Scientist: The target is the molecular chaperone Skp from Bacteroidota.

Target sequence: MKKRIIFAIFGILLFSGAMHAQGIGVVSRTAIYQSMPTFIKDLKMIDSLQSTFSMEIQKENLRLQDRVRTLLTAYNPKDDESMEAIKKRMSPKDTLALKVAFDEDLALEKRKKGYDTRLERLQKEKVEPVLKSIDEAIKKVAQGANLDVVYFIEDVNTSMAYFNEKKNFTSQVIAALKAK

Starting nanobody, numbered sequentially: EVQLQASGGGLVQAGGSLRLSCAASGRPGIILRMAWFRQAPGKEREFVTAIRTVNDRPSYTDSVKGRFTISRDNAKNTVYLEMNSLKPEDTAVYYCATLRELPPSDSILKSPNTYWGQGTQVTVSS

Predicted structure:
Amino acid sequence: MKKRIIFAIFGILLFSGAMHAQGIGVVSRTAIYQSMPTFIKDLKMIDSLQSTFSMEIQKENLRLQDRVRTLLTAYNPKDDESMEAIKKRMSPKDTLALKVAFDEDLALEKRKKGYDTRLERLQKEKVEPVLKSIDEAIKKVAQGANLDVVYFIEDVNTSMAYFNEKKNFTSQVIAALKAK
Amino acid sequence: EVQLQASGGGLVQAGGSLRLSCAASGRPGIILRMAWFRQAPGKEREFVTAIRTVNDRPSYTDSVKGRFTISRDNAKNTVYLEMNSLKPEDTAVYYCATLRELPPSDSILKSPNTYWGQGTQVTVSS
Repeated sequence: MKKRIIFAIFGILLFSGAMHAQGIGVVSRTAIYQSMPTFIKDLKMIDSLQSTFSMEIQKENLRLQDRVRTLLTAYNPKDDESMEAIKKRMSPKDTLALKVAFDEDLALEKRKKGYDTRLERLQKEKVEPVLKSIDEAIKKVAQGANLDVVYFIEDVNTSMAYFNEKKNFTSQVIAALKAK
Repeated sequence: EVQLQASGGGLVQAGGSLRLSCAASGRPGIILRMAWFRQAPGKEREFVTAIRTVNDRPSYTDSVKGRFTISRDNAKNTVYLEMNSLKPEDTAVYYCATLRELPPSDSILKSPNTYWGQGTQVTVSS
């Protein structure tokens, strides 16, 4: 749902003829990421791997469920008939096939855990340090411009009827990242 | 790992209806049975209904036959419990469960291979 822009208007105090307004800025997450070609390439690679791994696991999971269903349905299971009762009347060939299916299920779980570990490692190595650098750059720009709050445009754009383009600090954040 | 989330509970007048749902997320694996149990205050958790994934055949405890209907969505690994003609005696926390192994059916409650969801409260006022 839409994210609201919350202004802390009640924190504005007038002292001895001085007028102060709360500083609010925005930055574009998309523009910042696109200014970092290696980062955007790594994000796309991680997204592609996650999609590929998830699709493989889902496909193999459905195939295994289908194999077990097909094996057991061929014996016309009665209502409330236990798996043990069905297995006692199955052929040795089909009992072996059922065992093979459950062994493959265990192997698939191990493969999924390996995929999760690989994705977690990529996130920690390729993503987290860059996000930290972006956070530091935003903080530095916000401090230099006396900003109290900085929003990502992408998180608030459906709730924002107007904003002053002079309060868009995207280019300053990109410049700060390049000065490293 | 399989994570189960039960929902749809609430407060309802006697004679009313509720529909509970329980979704399995993560990698579900080979699921052979999905079940609903309930636990009233001060009582042991008791079997309500189960459905077999092989043939979608339900079983029900006697006290709910004709009033409760179990069903599932194969594509979403979701099980449902439609409860009609509710009575104050149906007041309980309702738990969903899945089994990935082949224990005897009467050992579901004690099996270490039964995966339990968090319960959802059903309260039926008289």

All structures and binding outcomes here are computed predictions, not measurements.

What happens with the binder edits R27N and I30Y in CDR1, plus R52K in CDR2?

Colleague: Together they rank far worse, and the variant cannot be placed reliably. In the starting design, R27 forms salt bridges with target D105 and E109 and hydrogen-bonds to N61, I30 rests against target V68 and F102, and R52 bonds to the target's E81 backbone. Asparagine lacks arginine's reach and charge, and tyrosine may crowd its site, but no single edit can be blamed.

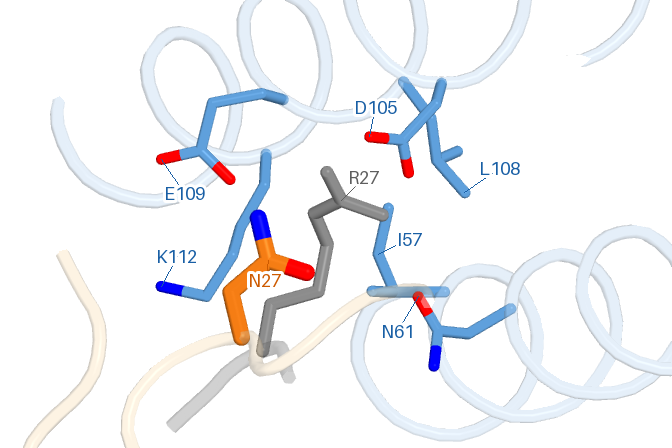
R27N on the earlier pose near target N61, D105 and E109, with the old side chain gray, the new one orange and target residues blue. In every panel, a dashed line is a polar contact in that particular model; the text counts only contacts that most of the models share.

Scientist: What about G29K, in CDR1?

Colleague: The calculation strongly disfavors it. Binder G29 hydrogen-bonds through its backbone to target N61, whereas the lysine variant has no dependable pose. The loop may need glycine's small size or its unusual backbone angles.

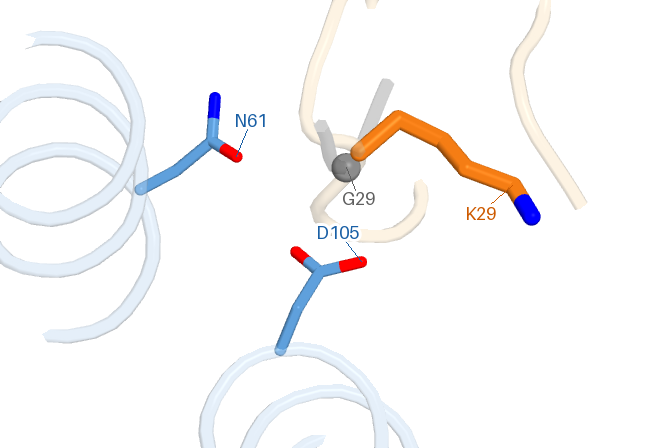
G29K beside target N61 and D105.

Scientist: And S59E, in CDR2?

Colleague: It ranks about the same, so the start remains the working design. Neither side chain holds a lasting contact with Skp. Binder R52 gains contact with target D79, without evident benefit.

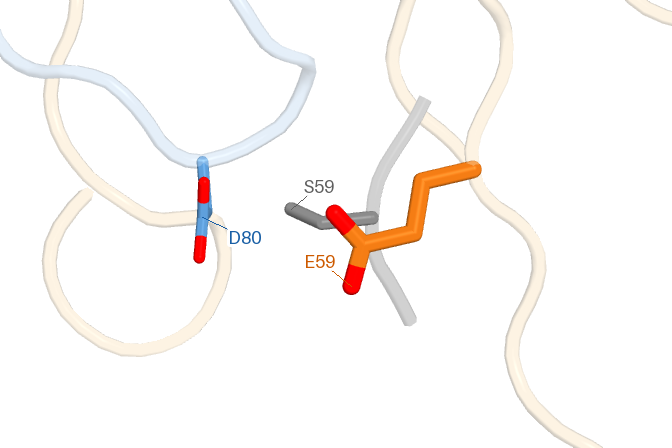
S59E with target D80.

Scientist: How does R52N do?

Colleague: The score is essentially level. The binder arginine's hydrogen bond to the target's E81 backbone goes, and the shorter asparagine only grazes P77 and D79. Binder L32 picks up target L72. The arginine appears dispensable, but the edit is not kept.

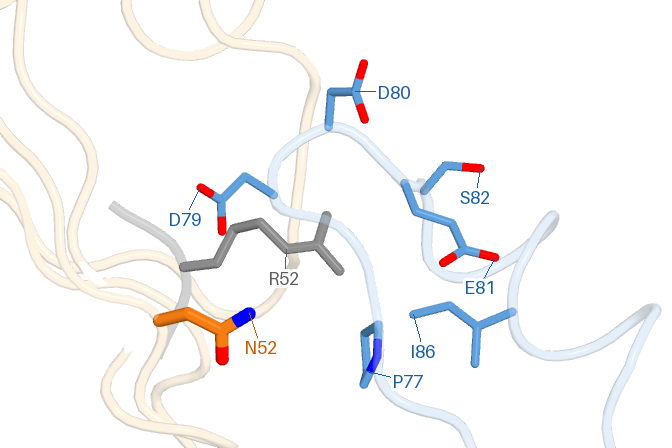
R52N near target P77, D79 and E81.

Scientist: What does I30P do?

Colleague: It scores below the working design. Proline meets the same target residues as isoleucine, V68, F102 and D105, so the contacts don't explain the drop. Its ring restricts the backbone and removes an amide hydrogen, which might suit CDR1 poorly.

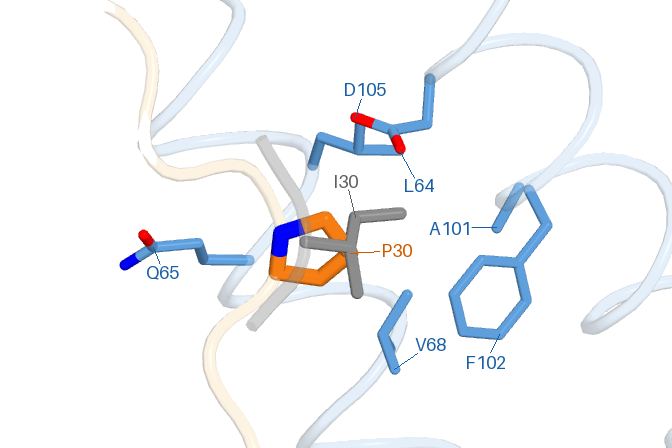
I30P among target V68, F102 and D105.

Scientist: And next door, I31V?

Colleague: That ranks better and becomes the working design. Both binder residues make the same backbone hydrogen bond to target Q65. Valine keeps the branched shape with one carbon fewer and may fit more easily, though the contacts show no reason for the gain.

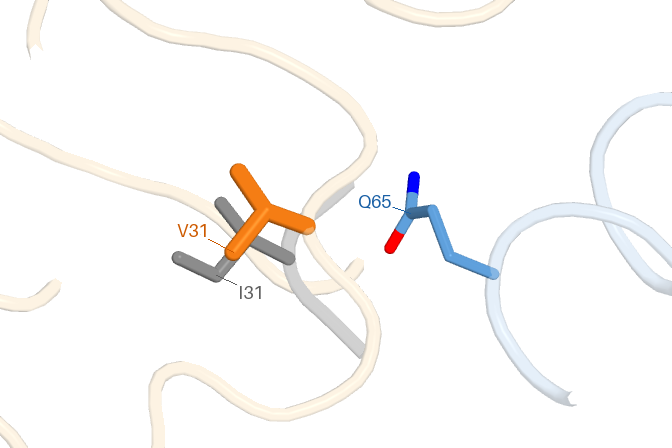
I31V beside target Q65.

Scientist: How does R57P fare, in CDR2?

Colleague: It is expected to be a much weaker binder. The arginine's salt bridge to target D79 gives way to a glancing touch, and added contacts from binder R52 and V54 don't compensate. Either the lost charge or proline's constraint on the backbone could be responsible.

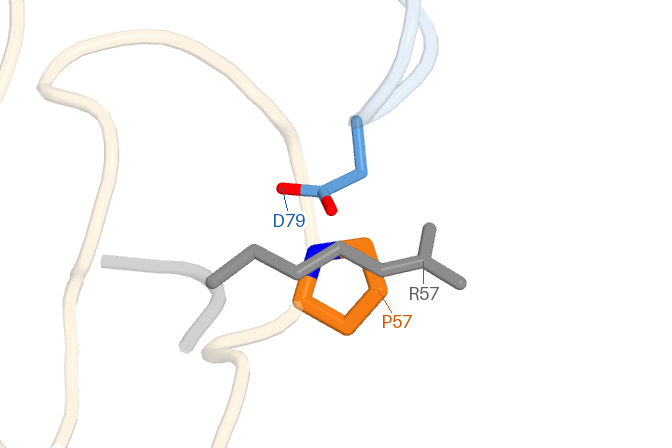
R57P near target D79.

Scientist: Suppose R52M and R57G come together with L102V in CDR3?

Colleague: The combination is inferior by the score. Binder M52 leans on target P77 instead of bonding to the K78 backbone, G57 cannot make the D79 salt bridge, and V102 loses leucine's light contact with E81 through M83 and I86. Binder R33 also trades a salt bridge with target D80 for bonds to the target backbone. Removing two arginines beside an acidic loop may be costly, but the effects can't be separated.

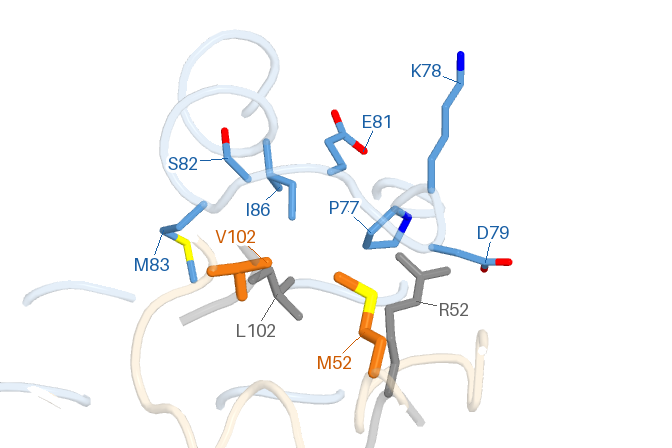
R52M and L102V near target P77, K78, M83 and I86.

Scientist: What comes of L109I, further along CDR3?

Colleague: The ranking hardly moves, and leucine stays. Neither binder residue engages the target consistently, so this swap of similar side chains probably goes unfelt.

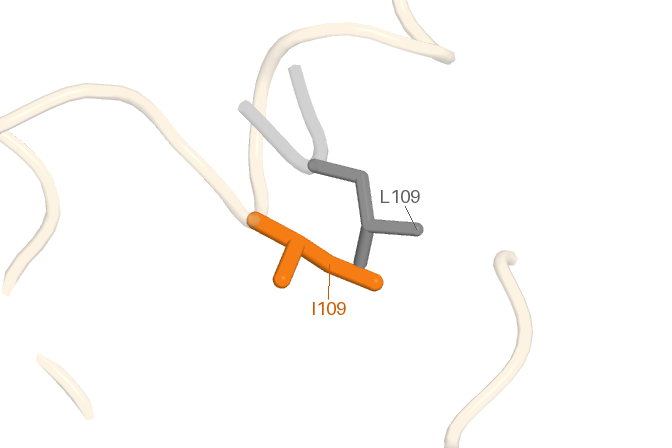
L109I, with no target residue close enough to draw.

Scientist: This round combines T53S and V54N in CDR2 with L102T. What is the result?

Colleague: It scores far below the working design, with no trustworthy pose. Beforehand, binder T53 hydrogen-bonds to target Q65, V54 lies against L72, and L102 brushes M83 and I86. Putting polar groups opposite those greasy side chains is a plausible cost, though no edit is isolated.

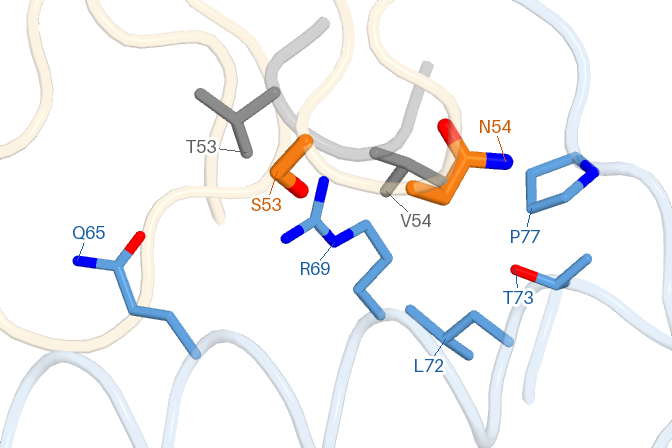
V54N and T53S near target Q65, R69 and L72.

Scientist: What about I30E?

Colleague: It ranks far worse, and the model finds no convincing placement. Binder I30 sits against target V68, F102 and D105. Glutamate would bring a charge onto hydrophobic surface and next to another acid, both probably unwelcome.

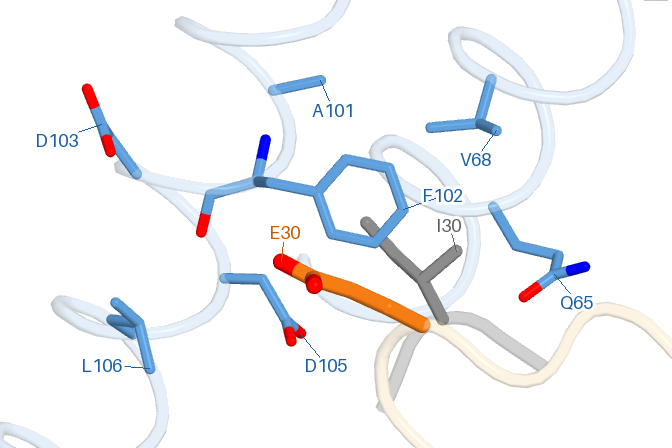
I30E on the earlier pose, near target V68, F102 and D105.

Scientist: And P103G, in CDR3?

Colleague: The calculation favors it, and it joins I31V in the working design. Proline has no persistent target contact, while glycine forms a backbone-to-backbone hydrogen bond with target E81. Binder L102 now rests on target P77, although R33 loses its salt bridge to D80. Glycine restores an amide hydrogen and flexibility, which may let CDR3 settle against the target's loop.

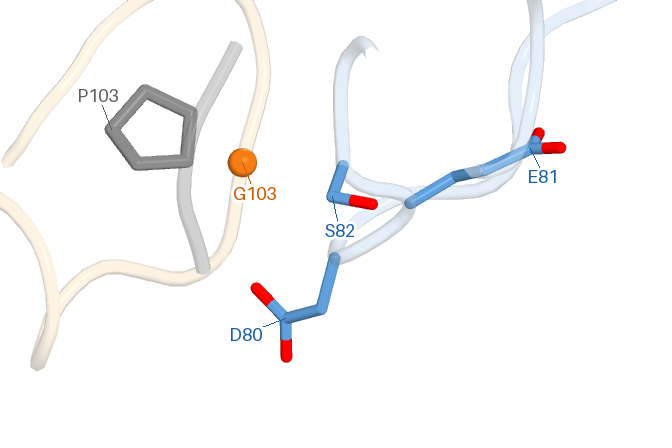
P103G beside target D80, E81 and S82.

Scientist: How does L102Y compare?

Colleague: It comes out about even and is not kept. Binder L102 touches target P77 and shares a backbone hydrogen bond with M83. Tyrosine drops that bond but spreads across P77, D79, M83 and I86, while binder R33 and G103 gain contact with D79. However, binder R52 loses its bond to target K78, and V54 loses L72 and T73, so gains and losses may cancel.

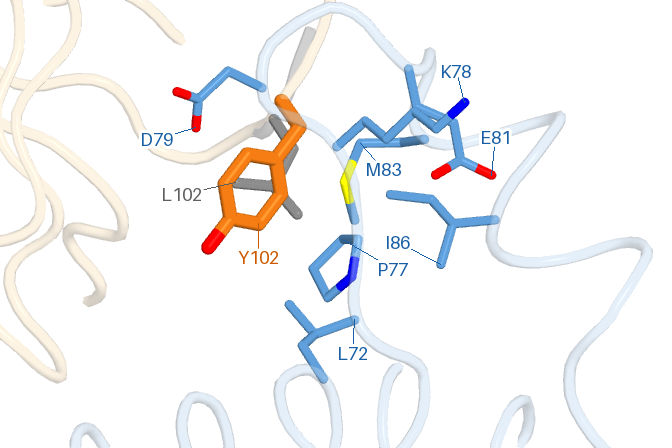
L102Y among target P77, D79, M83 and I86.

Scientist: What does N55D do, in CDR2?

Colleague: It scores much the same, and asparagine stays. Binder N55 has no stable contact at this stage. The aspartate variant docks differently, with its new charge near the target's like-charged D103, so the tie says little about the original pose.

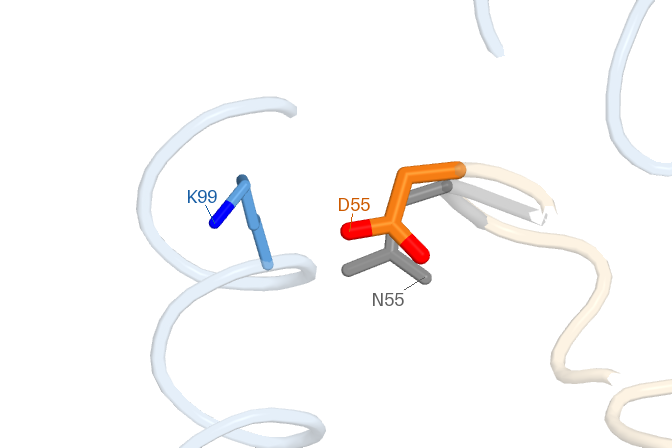
N55D near target K99, with the old binder laid onto the new pose.

Scientist: What about M34N in CDR1, together with R52S and L102Y?

Colleague: This set is superior by the score, and all three edits enter the working design. Binder Y102 again covers target P77, D79, M83 and I86. S52 only skims D79, giving up arginine's salt bridge there and its bonds to the P77 and K78 backbone. Position 34 stays out of contact. Binder I30 gains target A101, L32 gains M83, and R33 gains D79.

Tyrosine alone was neutral, so serine may make room for it, or N34 may act indirectly. Binder R57 also loses its D79 salt bridge here, which suggests that the R57P penalty involves more than charge.

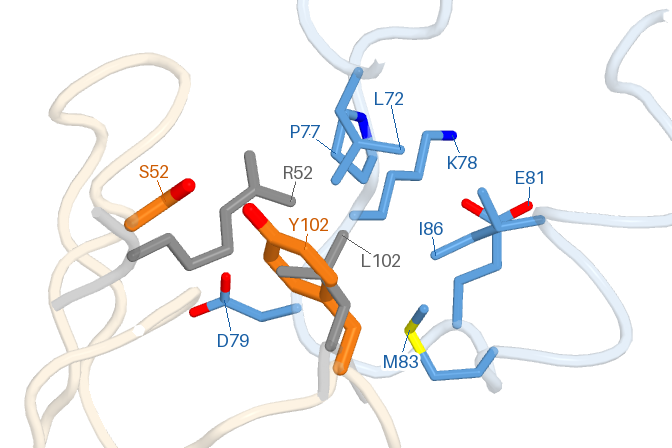
L102Y and R52S near target P77, K78, D79, M83 and I86.

Scientist: How do I30L, V31I and Y102L do together?

Colleague: They are predicted to make a weaker binder. Binder L30 keeps most of isoleucine's contacts, exchanging target A101 for Q65, and I31 retains the backbone bond to Q65. L102 keeps target P77 and I86 but loses D79 and M83. Binder P28 and G29 both let go of target N61, while R57 regains its salt bridge. A shifted CDR1 and reduced coverage at 102 could each contribute.

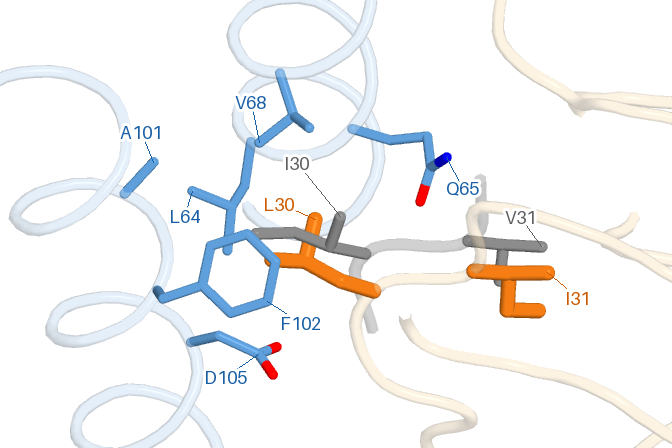
I30L and V31I near target Q65, V68, A101 and F102.

Scientist: And N55M and S59F, with R100W in CDR3?

Colleague: That variant ranks far worse. In the working design, binder N55 now hydrogen-bonds to target N76, S59 hydrogen-bonds to D79, and R100 forms a salt bridge with D105. Methionine lies along T73, N76 and P77 without that bond, and neither aromatic residue finds a lasting partner. Binder I30, L32 and R33 lose contacts too. Replacing polar partners with hydrophobic bulk probably hurts, though the share of each edit is unknown.

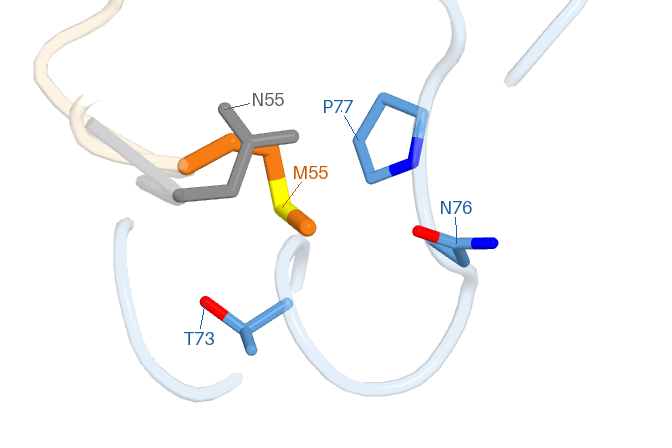
N55M beside target T73, N76 and P77.

Scientist: Which design comes out best overall?

Colleague: The one carrying I31V, M34N, R52S, L102Y and P103G. It ranks far better than the start, and its predicted interface is confident.

Its sequence is: EVQLQASGGGLVQAGGSLRLSCAASGRPGIVLRNAWFRQAPGKEREFVTAISTVNDRPSYTDSVKGRFTISRDNAKNTVYLEMNSLKPEDTAVYYCATLREYGPSDSILKSPNTYWGQGTQVTVSS

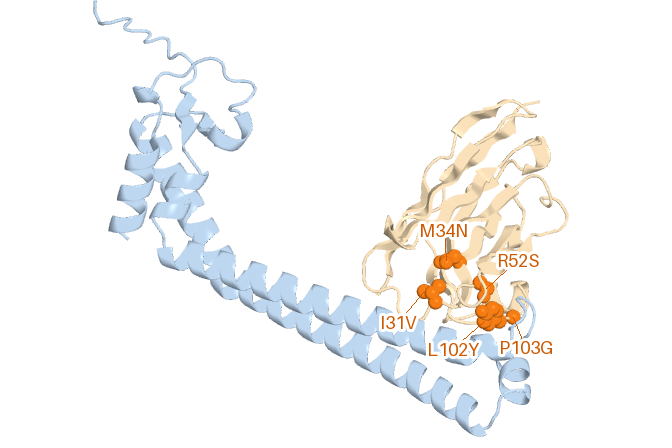
The final complex, with the target pale blue, the binder pale orange and side chains that differ from the start as orange spheres.

Scientist: So what does this target want from a binder?

Colleague: Along the target's helices, the predictions favor long, positive side chains at binder 27 and 100, with R27 reaching target D105 and E109 and R100 reaching D105, although neither was changed alone. They favor glycine at 29 against target N61, isoleucine at 30 against L64, V68, A101 and F102, and valine at 31 beside Q65. Hydrophobic binder L32 and V54 cover target L72, while T53 hydrogen-bonds to Q65.

At the target's acidic loop, they favor flexible glycine at binder 103, bonding to the backbone of D79 and E81. Tyrosine at 102, spanning target P77 to I86, is favored in company with S52 and N34. Binder R33 and S59 supply charged and polar partners for target D79, and N55 does the same for N76.

The calculations argue against lysine at binder 29, glutamate or proline at 30, and proline at 57. More tentatively, since the edits came in groups, they discourage polar residues at 54 and 102 and hydrophobic replacements at 55, 59 and 100.